# Mutational analysis of a helical minibinder against PTS sugar transporter subunit IIA

The chosen site on PTS sugar transporter subunit IIA from Myxococcia posed a problem of mixed chemistry. Valine, isoleucine and leucine side chains lay among histidines, aspartates and many arginines, so a binder had to cover nonpolar surface while accommodating groups that are costly to remove from water.

Target sequence: MRFSDLLTPARISTTLRVSSKDEALEALGHLLIQDSELSEASTVIQVLRDRESLASTGVGDEVAIPHGRLPNLTQIIAAIAIAPDGVDFDSIDRRPVRIFVAVLAPDRAPGDHLRVLARVSRLLRDARVRAELIAATSPDQVLSILLAEEAQLR

Starting binder, 75 residues with two helices at the interface: SDKDDDDKFMEGMIHLLRQVFEEDKQPLEDAFRKIMKRGGGKLSDEIRDKAREEYESEVKDLRKDFKEVIEEFNQ

Modelled complex:
Amino acid sequence: MRFSDLLTPARISTTLRVSSKDEALEALGHLLIQDSELSEASTVIQVLRDRESLASTGVGDEVAIPHGRLPNLTQIIAAIAIAPDGVDFDSIDRRPVRIFVAVLAPDRAPGDHLRVLARVSRLLRDARVRAELIAATSPDQVLSILLAEEAQLR
Amino acid sequence: SDKDDDDKFMEGMIHLLRQVFEEDKQPLEDAFRKIMKRGGGKLSDEIRDKAREEYESEVKDLRKDFKEVIEEFNQ
Repeated sequence: MRFSDLLTPARISTTLRVSSKDEALEALGHLLIQDSELSEASTVIQVLRDRESLASTGVGDEVAIPHGRLPNLTQIIAAIAIAPDGVDFDSIDRRPVRIFVAVLAPDRAPGDHLRVLARVSRLLRDARVRAELIAATSPDQVLSILLAEEAQLR
Repeated sequence: SDKDDDDKFMEGMIHLLRQVFEEDKQPLEDAFRKIMKRGGGKLSDEIRDKAREEYESEVKDLRKDFKEVIEEFNQ
């Protein structure tokens, strides 16, 4: 299973413009419910907030991977948001974040969450891929970048 | 300098993945503790042993997944 299989264009934004970490989490919650079994953004936002309060998910090089678990979720859901102007996200390298990859996982599938995040890590370790994603201007362009990179990874 | 940037990104991701491993383990431990607490000493040995075996097996599988992920990063 490829990471891009967890996305739909409705859960990809290339125009995220927010002025705070909490606003970014709110936007990601609204994005995550699109084309999904979830109907209430407030629950998703709170899950993301609760996890983020323990430790920042800003891993450096302008990337953050906000995530959480929902007891009633039946499958993993992902969203991508590109913030061209960057967001102060308390990242470990103190740089703003421009690439957000949000992931929600069910409680009943331990290890699937870990494996999905590992796939995201492999895709984003390449600085060229990060630069292409930051420059992307449409959900289809984001998907094309991910599909091309996944085709090169085994 | 590109190698230094890759090393920092990988360190950040490895750190995050360790956190996710512990987060994925927590529901397993909570479910196990809930079963043991609910019984209040009234559970049969068979039920206790099955719950412990399931918990230990799930943690073992999760630890195997984590080790495989870390090995992929070190290649």

All structures and effects on binding were computed with a model, and none was measured. Each mutant was made from the incumbent, the best design at that point, and compared with it. All mutations were in the binder.

(1) Gln19Glu replaced a helix 1 glutamine that hydrogen-bonded to target Arg51. Compared with the incumbent, it produced equivalent predicted binding and was not kept. Glu19 formed a salt bridge with the same arginine, a gain perhaps offset by the cost of desolvating a carboxylate.

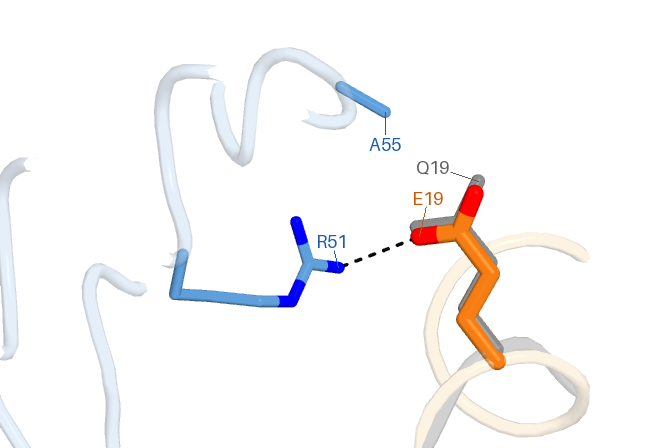
Gln19Glu beside target Arg51 and Ala55, with the old side chain in gray, the new one in orange and target residues in blue. In every panel, a dashed line is a polar contact in that particular model; the text counts only contacts that most of the models share.

(2) Met10Thr shortened a helix 1 side chain that lay against target Arg125. Taken alone, this mutant was predicted to bind about as tightly as the incumbent, and it was set aside. Thr10 only grazed the arginine, while binder Asp24 gained a hydrogen bond to the backbone of target Gly111. The methionine contact appeared to contribute little.

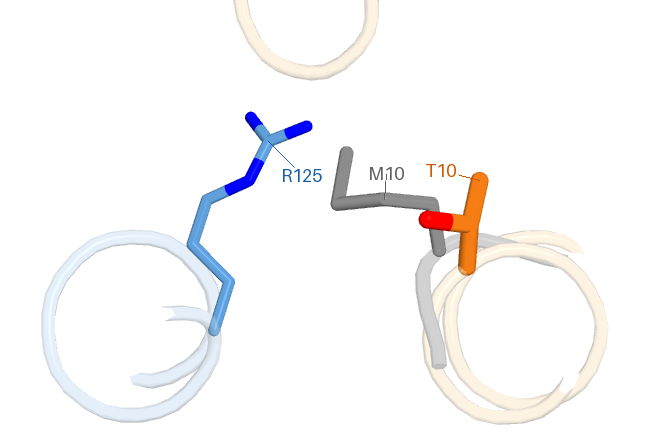
Met10Thr beside target Arg125.

(3) Met13His altered a helix 1 residue that rested on target Val59, Ile65 and Ser121. The mutant's modelled binding paralleled that of the incumbent, so Met13 stayed. His13 lost target Ile65, kept the other contacts and hydrogen-bonded to the serine. Binder Leu17 and Phe73 also reached target Ala118 and Arg122, respectively. These additions may have balanced the lost nonpolar packing.

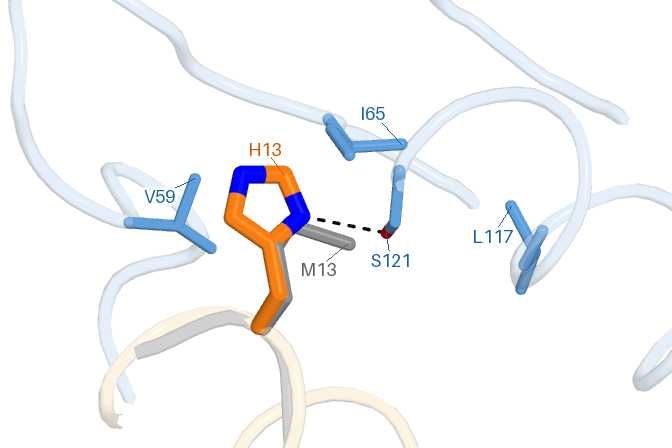
Met13His with target Val59, Ile65, Leu117 and Ser121.

(4) Phe73Leu removed an aromatic ring that met target Ser121 from the end of helix 2. The model expected binding to rise, and the mutant became the incumbent. Leu73 contacted target Ala118, Ser121 and Arg122. Binder Met10 and Val69 gained contacts with target Ser121 and Arg115, respectively, although binder Asp24 lost its salt bridge to target Arg69. Leucine probably fitted against this target helix more easily than the larger, rigid ring.

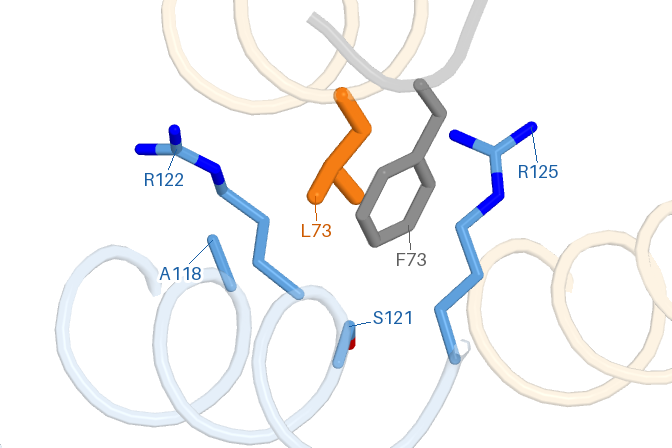
Phe73Leu with target Ala118, Ser121, Arg122 and Arg125.

(5) Asp24Ser replaced a helix 1 aspartate that now touched target Pro110 and hydrogen-bonded to target His113. Given this mutation, the model expected improved binding, and it was carried forward. Ser24 retained the proline contact without the hydrogen bond. No new contact explained the gain, but a neutral group may have been cheaper to bury than a carboxylate that no longer had a salt bridge.

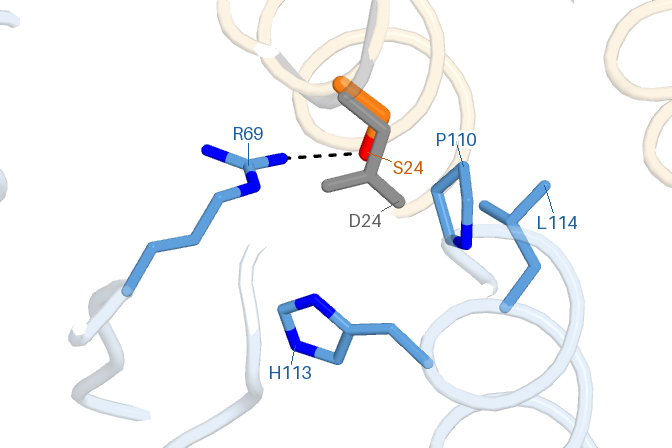
Asp24Ser with target Arg69, Pro110, His113 and Leu114.

(6) Leu17Val+Asp65Val+Gln75Ser changed both helices and the terminal loop. Leu17 had packed against target Leu114 and Leu117, Asp65 had touched target Gly111 and formed a salt bridge with target Arg115, and Gln75 had made no lasting contact. When assessed, the mutant outperformed the incumbent in predicted binding, and all three mutations were adopted. Val17 kept only target Leu117, Val65 lay on target Gly111, Leu114 and Arg115, and Ser75 brushed target Arg125. Binder Met13 and Leu16 both reached target Leu117, and the backbone of binder Phe9 hydrogen-bonded to target Asp61. Binder Met10, Val69 and Leu73 lost target Ser121, Arg115 and Arg122, respectively. Better nonpolar coverage of the target leucines plausibly outweighed the lost salt bridge, but no single mutation could be credited.

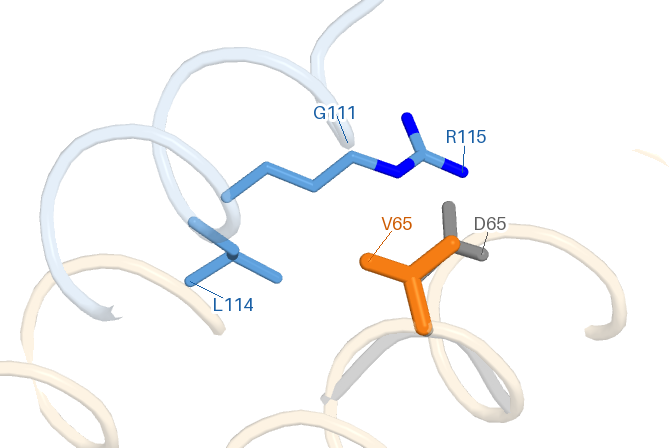
Asp65Val with target Gly111, Leu114 and Arg115.

(7) Asp5Tyr+Val20Thr+Leu73Ser spanned both helices. Asp5 had sat near the like charge of target Asp61, Val20 among target His67, His113, Leu114 and Leu117, and Leu73 against target Ala118 and Ser121. Compared with the incumbent, the combination produced far looser predicted binding and was discarded. Tyr5 skimmed target Asp61 and Arg95, Thr20 lost target His67, and Ser73 traded its packing for a glancing contact with target Arg125. The backbone hydrogen bond of binder Phe9 also disappeared. Placing hydroxyl groups at two nonpolar contact points was a likely cause, although the effects were not separated.

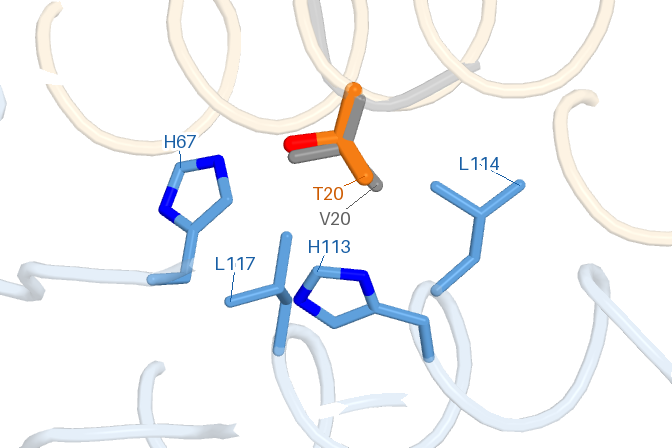
Val20Thr with target His67, His113, Leu114 and Leu117.

(8) Gly12Leu+Met13Thr+Val65Tyr enlarged two residues and shortened another. Gly12 had scarcely reached target Val59 and Ile92. Met13 had covered target Val59, Ile65, Leu117 and Ser121, and Val65 had met target Gly111, Leu114 and Arg115. Taken as a whole, the mutant was predicted to bind much less tightly than the incumbent and was dropped. Leu12 settled onto target Val59 and Ile92, but Thr13 lost target Ile65 and Leu117, and Tyr65 kept only target Gly111. Among other shifts, binder Phe9 and Glu23 lost their hydrogen bonds to the target. Threonine may have been too short and tyrosine too bulky to preserve the packing, though a cost from Leu12 could not be excluded.

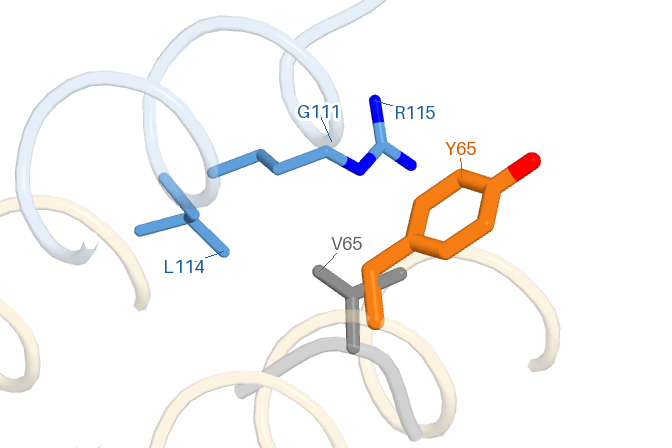
Val65Tyr with target Gly111, Leu114 and Arg115.

(9) Ala31Arg placed a long cation at a helix 1 position with no persistent target contact. Its computed binding paralleled the incumbent's, and alanine was retained. Arg31 made only marginal contact with target Asp107, and the backbone hydrogen bond of binder Phe9 was lost. The position was probably too peripheral to support a stable ion pair.

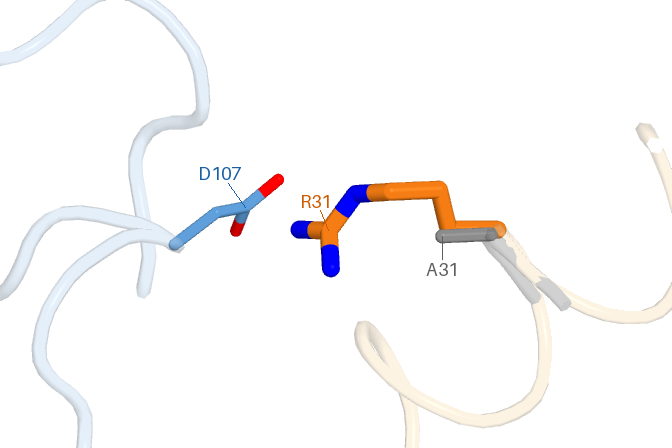
Ala31Arg beside target Asp107.

(10) Lys8Leu replaced a helix 1 lysine that lightly touched target Val59, Asp61, Ile92 and Asp93. The model expected binding to hold, and the incumbent stood. Leu8 packed against target Ile92 and Asp93, while binder Phe9 again lost its backbone hydrogen bond. Extra packing on this target loop seemed to offer little net benefit.

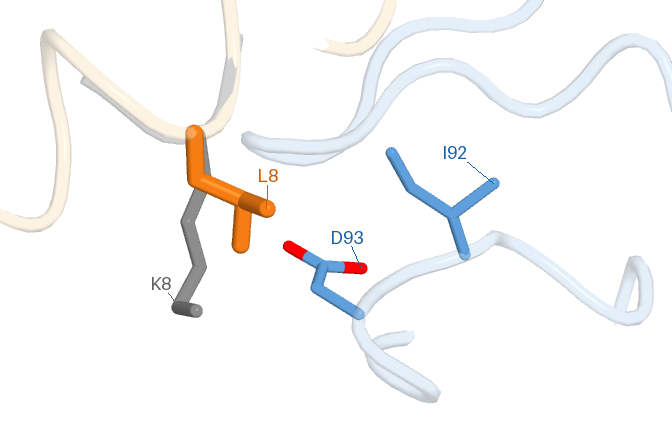
Lys8Leu with target Ile92 and Asp93.

(11) Asp6Arg reversed a negative charge on helix 1 that lay close to target Asp61. Given this reversal, the model expected essentially unaltered binding, and it was not adopted. Arg6 grazed target Arg125, and binder Leu28 gained contact with target Pro110. The original repulsion may have been screened by water, or merely exchanged for one between arginines.

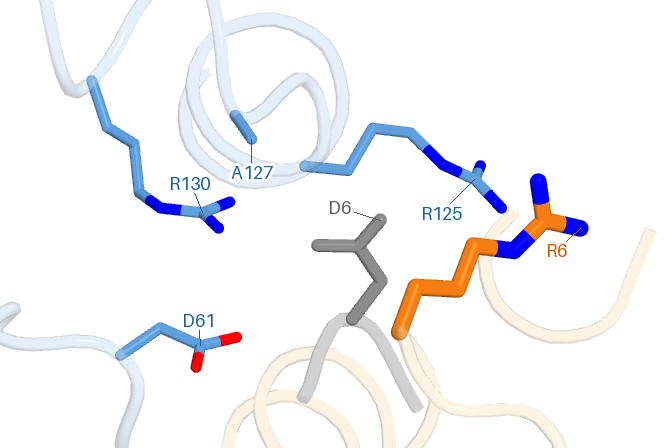
Asp6Arg with target Asp61, Arg125, Ala127 and Arg130.

(12) Asp6Tyr+Gly12Tyr+Leu16Trp introduced three aromatic residues into helix 1. Asp6 had neighbored target Asp61, Gly12 had lain at the edge of target Val59 and Ile92, and Leu16 had rested on target Val59, Ile65 and Leu117. On assessment, the mutant underperformed the incumbent in predicted binding and was rejected. Tyr6 packed against and hydrogen-bonded to target Arg125, and Tyr12 covered target Val59 and Ile92. Trp16 spread over target Arg51, Ser56, Thr57, Val59 and His67 but left target Ile65 and Leu117. Binder Met13 also lost target Leu117, and binder Phe9 and Gln19 lost their hydrogen bonds. Together, the rings may have added outlying contacts at the expense of central packing.

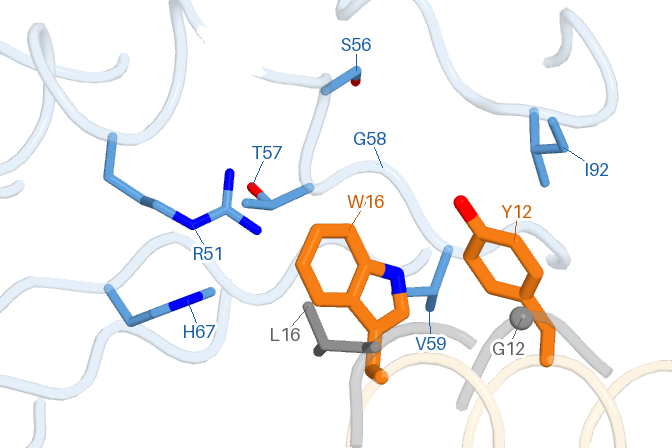
Leu16Trp and Gly12Tyr with target Arg51, Ser56, Thr57, Val59, His67 and Ile92.

(13) Lys8Asn put a short amide in place of the lysine that skirted target Val59, Asp61, Ile92 and Asp93. It produced modelled binding equivalent to the incumbent's and was not kept. Asn8 retained only faint contact with target Val59 and Asp61, suggesting that neither the length nor the charge of lysine was needed.

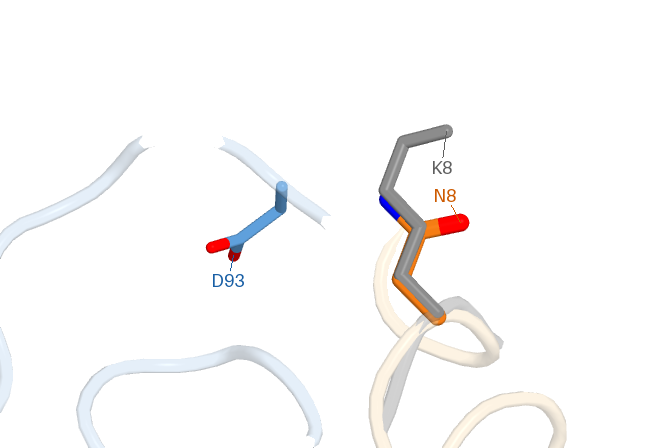
Lys8Asn beside target Asp93.

(14) Ser24Asn enlarged a helix 1 serine that by now only brushed target Pro110. Taken alone, the mutant was expected to bind about as tightly as the incumbent, so serine remained. Asn24 packed against the proline and hydrogen-bonded to target His113, as aspartate had. That the amide matched serine supported the inference that aspartate's drawback had been its charge rather than its size.

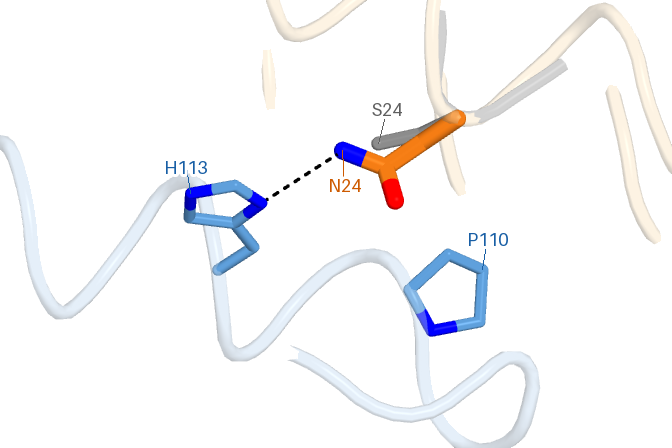
Ser24Asn with target Pro110 and His113.

(15) Lys8Glu reversed the charge of the lysine bordering target Val59, Asp61, Ile92 and Asp93. The mutant's predicted binding paralleled that of the incumbent, which was retained. Glu8 lay against the like-charged target Asp93, binder Asp5 gained a salt bridge to target Arg95, and binder Phe9 lost its backbone hydrogen bond. These effects may have cancelled, although the tolerance of leucine and asparagine also suggested an undemanding position.

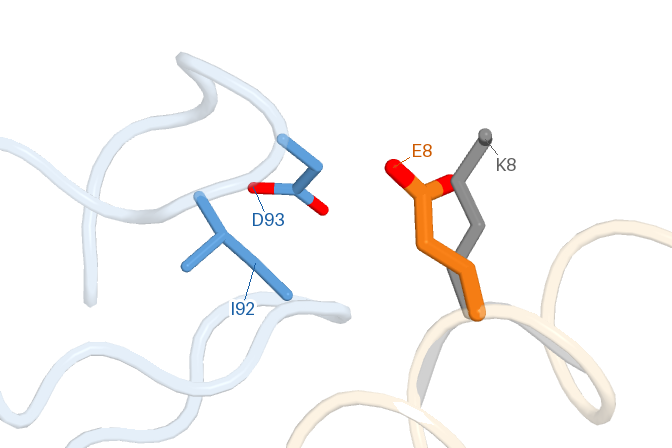
Lys8Glu with target Ile92 and Asp93.

(16) Met10Ala trimmed the helix 1 methionine lying on target Arg125 to a methyl group. The model expected binding to hold, and the incumbent was unchanged. Ala10 hardly reached the arginine, which implied, as threonine had, that this contact was dispensable.

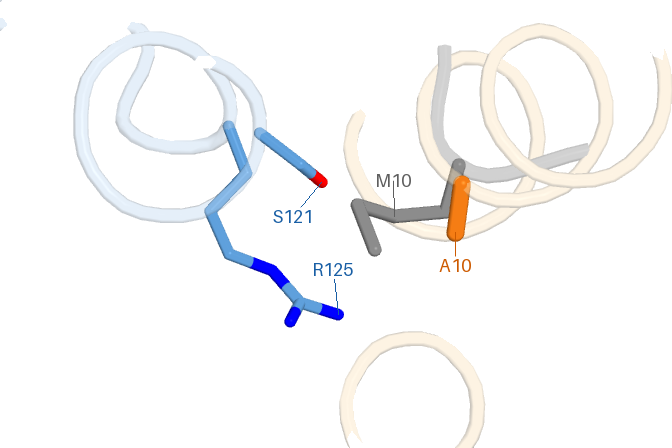
Met10Ala with target Ser121 and Arg125.

The best design overall was mutant 6, which carried Leu17Val+Asp24Ser+Asp65Val+Phe73Leu+Gln75Ser relative to the start. Its predicted binding was far better than that of the starting binder, and its interface was modelled with confidence.

Final sequence: SDKDDDDKFMEGMIHLVRQVFEESKQPLEDAFRKIMKRGGGKLSDEIRDKAREEYESEVKDLRKVFKEVIEELNS

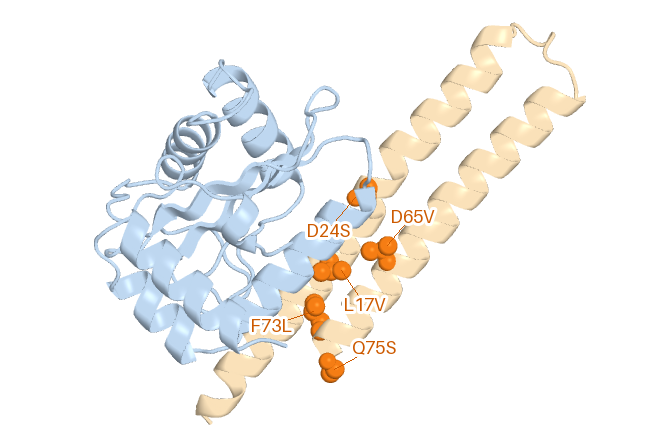
The final complex, with the target in pale blue, the binder in pale orange and the side chains that differ from the start as orange spheres.

Overall, the predictions favored a nonpolar face built mostly from medium-sized side chains. On helix 1, binder Phe9, Met13, Leu16, Val17, Val20 and Phe21 covered a patch that included target Val59, Val63, Ile65, Leu114, Leu117 and Leu124. On helix 2, binder Leu62, Val65, Val69 and Leu73 followed the target helix from Pro110 to Ser121. Single mutations supported leucine over phenylalanine at binder position 73 and a neutral residue, serine or asparagine, at position 24. Valines at positions 17 and 65 were favored only as part of a combination.

Around this face, binder Gln19 and Glu23 engaged target Arg51, and binder Glu72 paired with target Arg122, so amides or acids appeared to suit those positions. Binder positions 6, 8, 10 and 31 accepted every single mutation tried without predicted gain. The predictions disfavored combinations that put short polar residues at binder positions 13, 20 or 73, or large aromatic residues at positions 12, 16 or 65, where added bulk came with lost packing on the target's central leucines.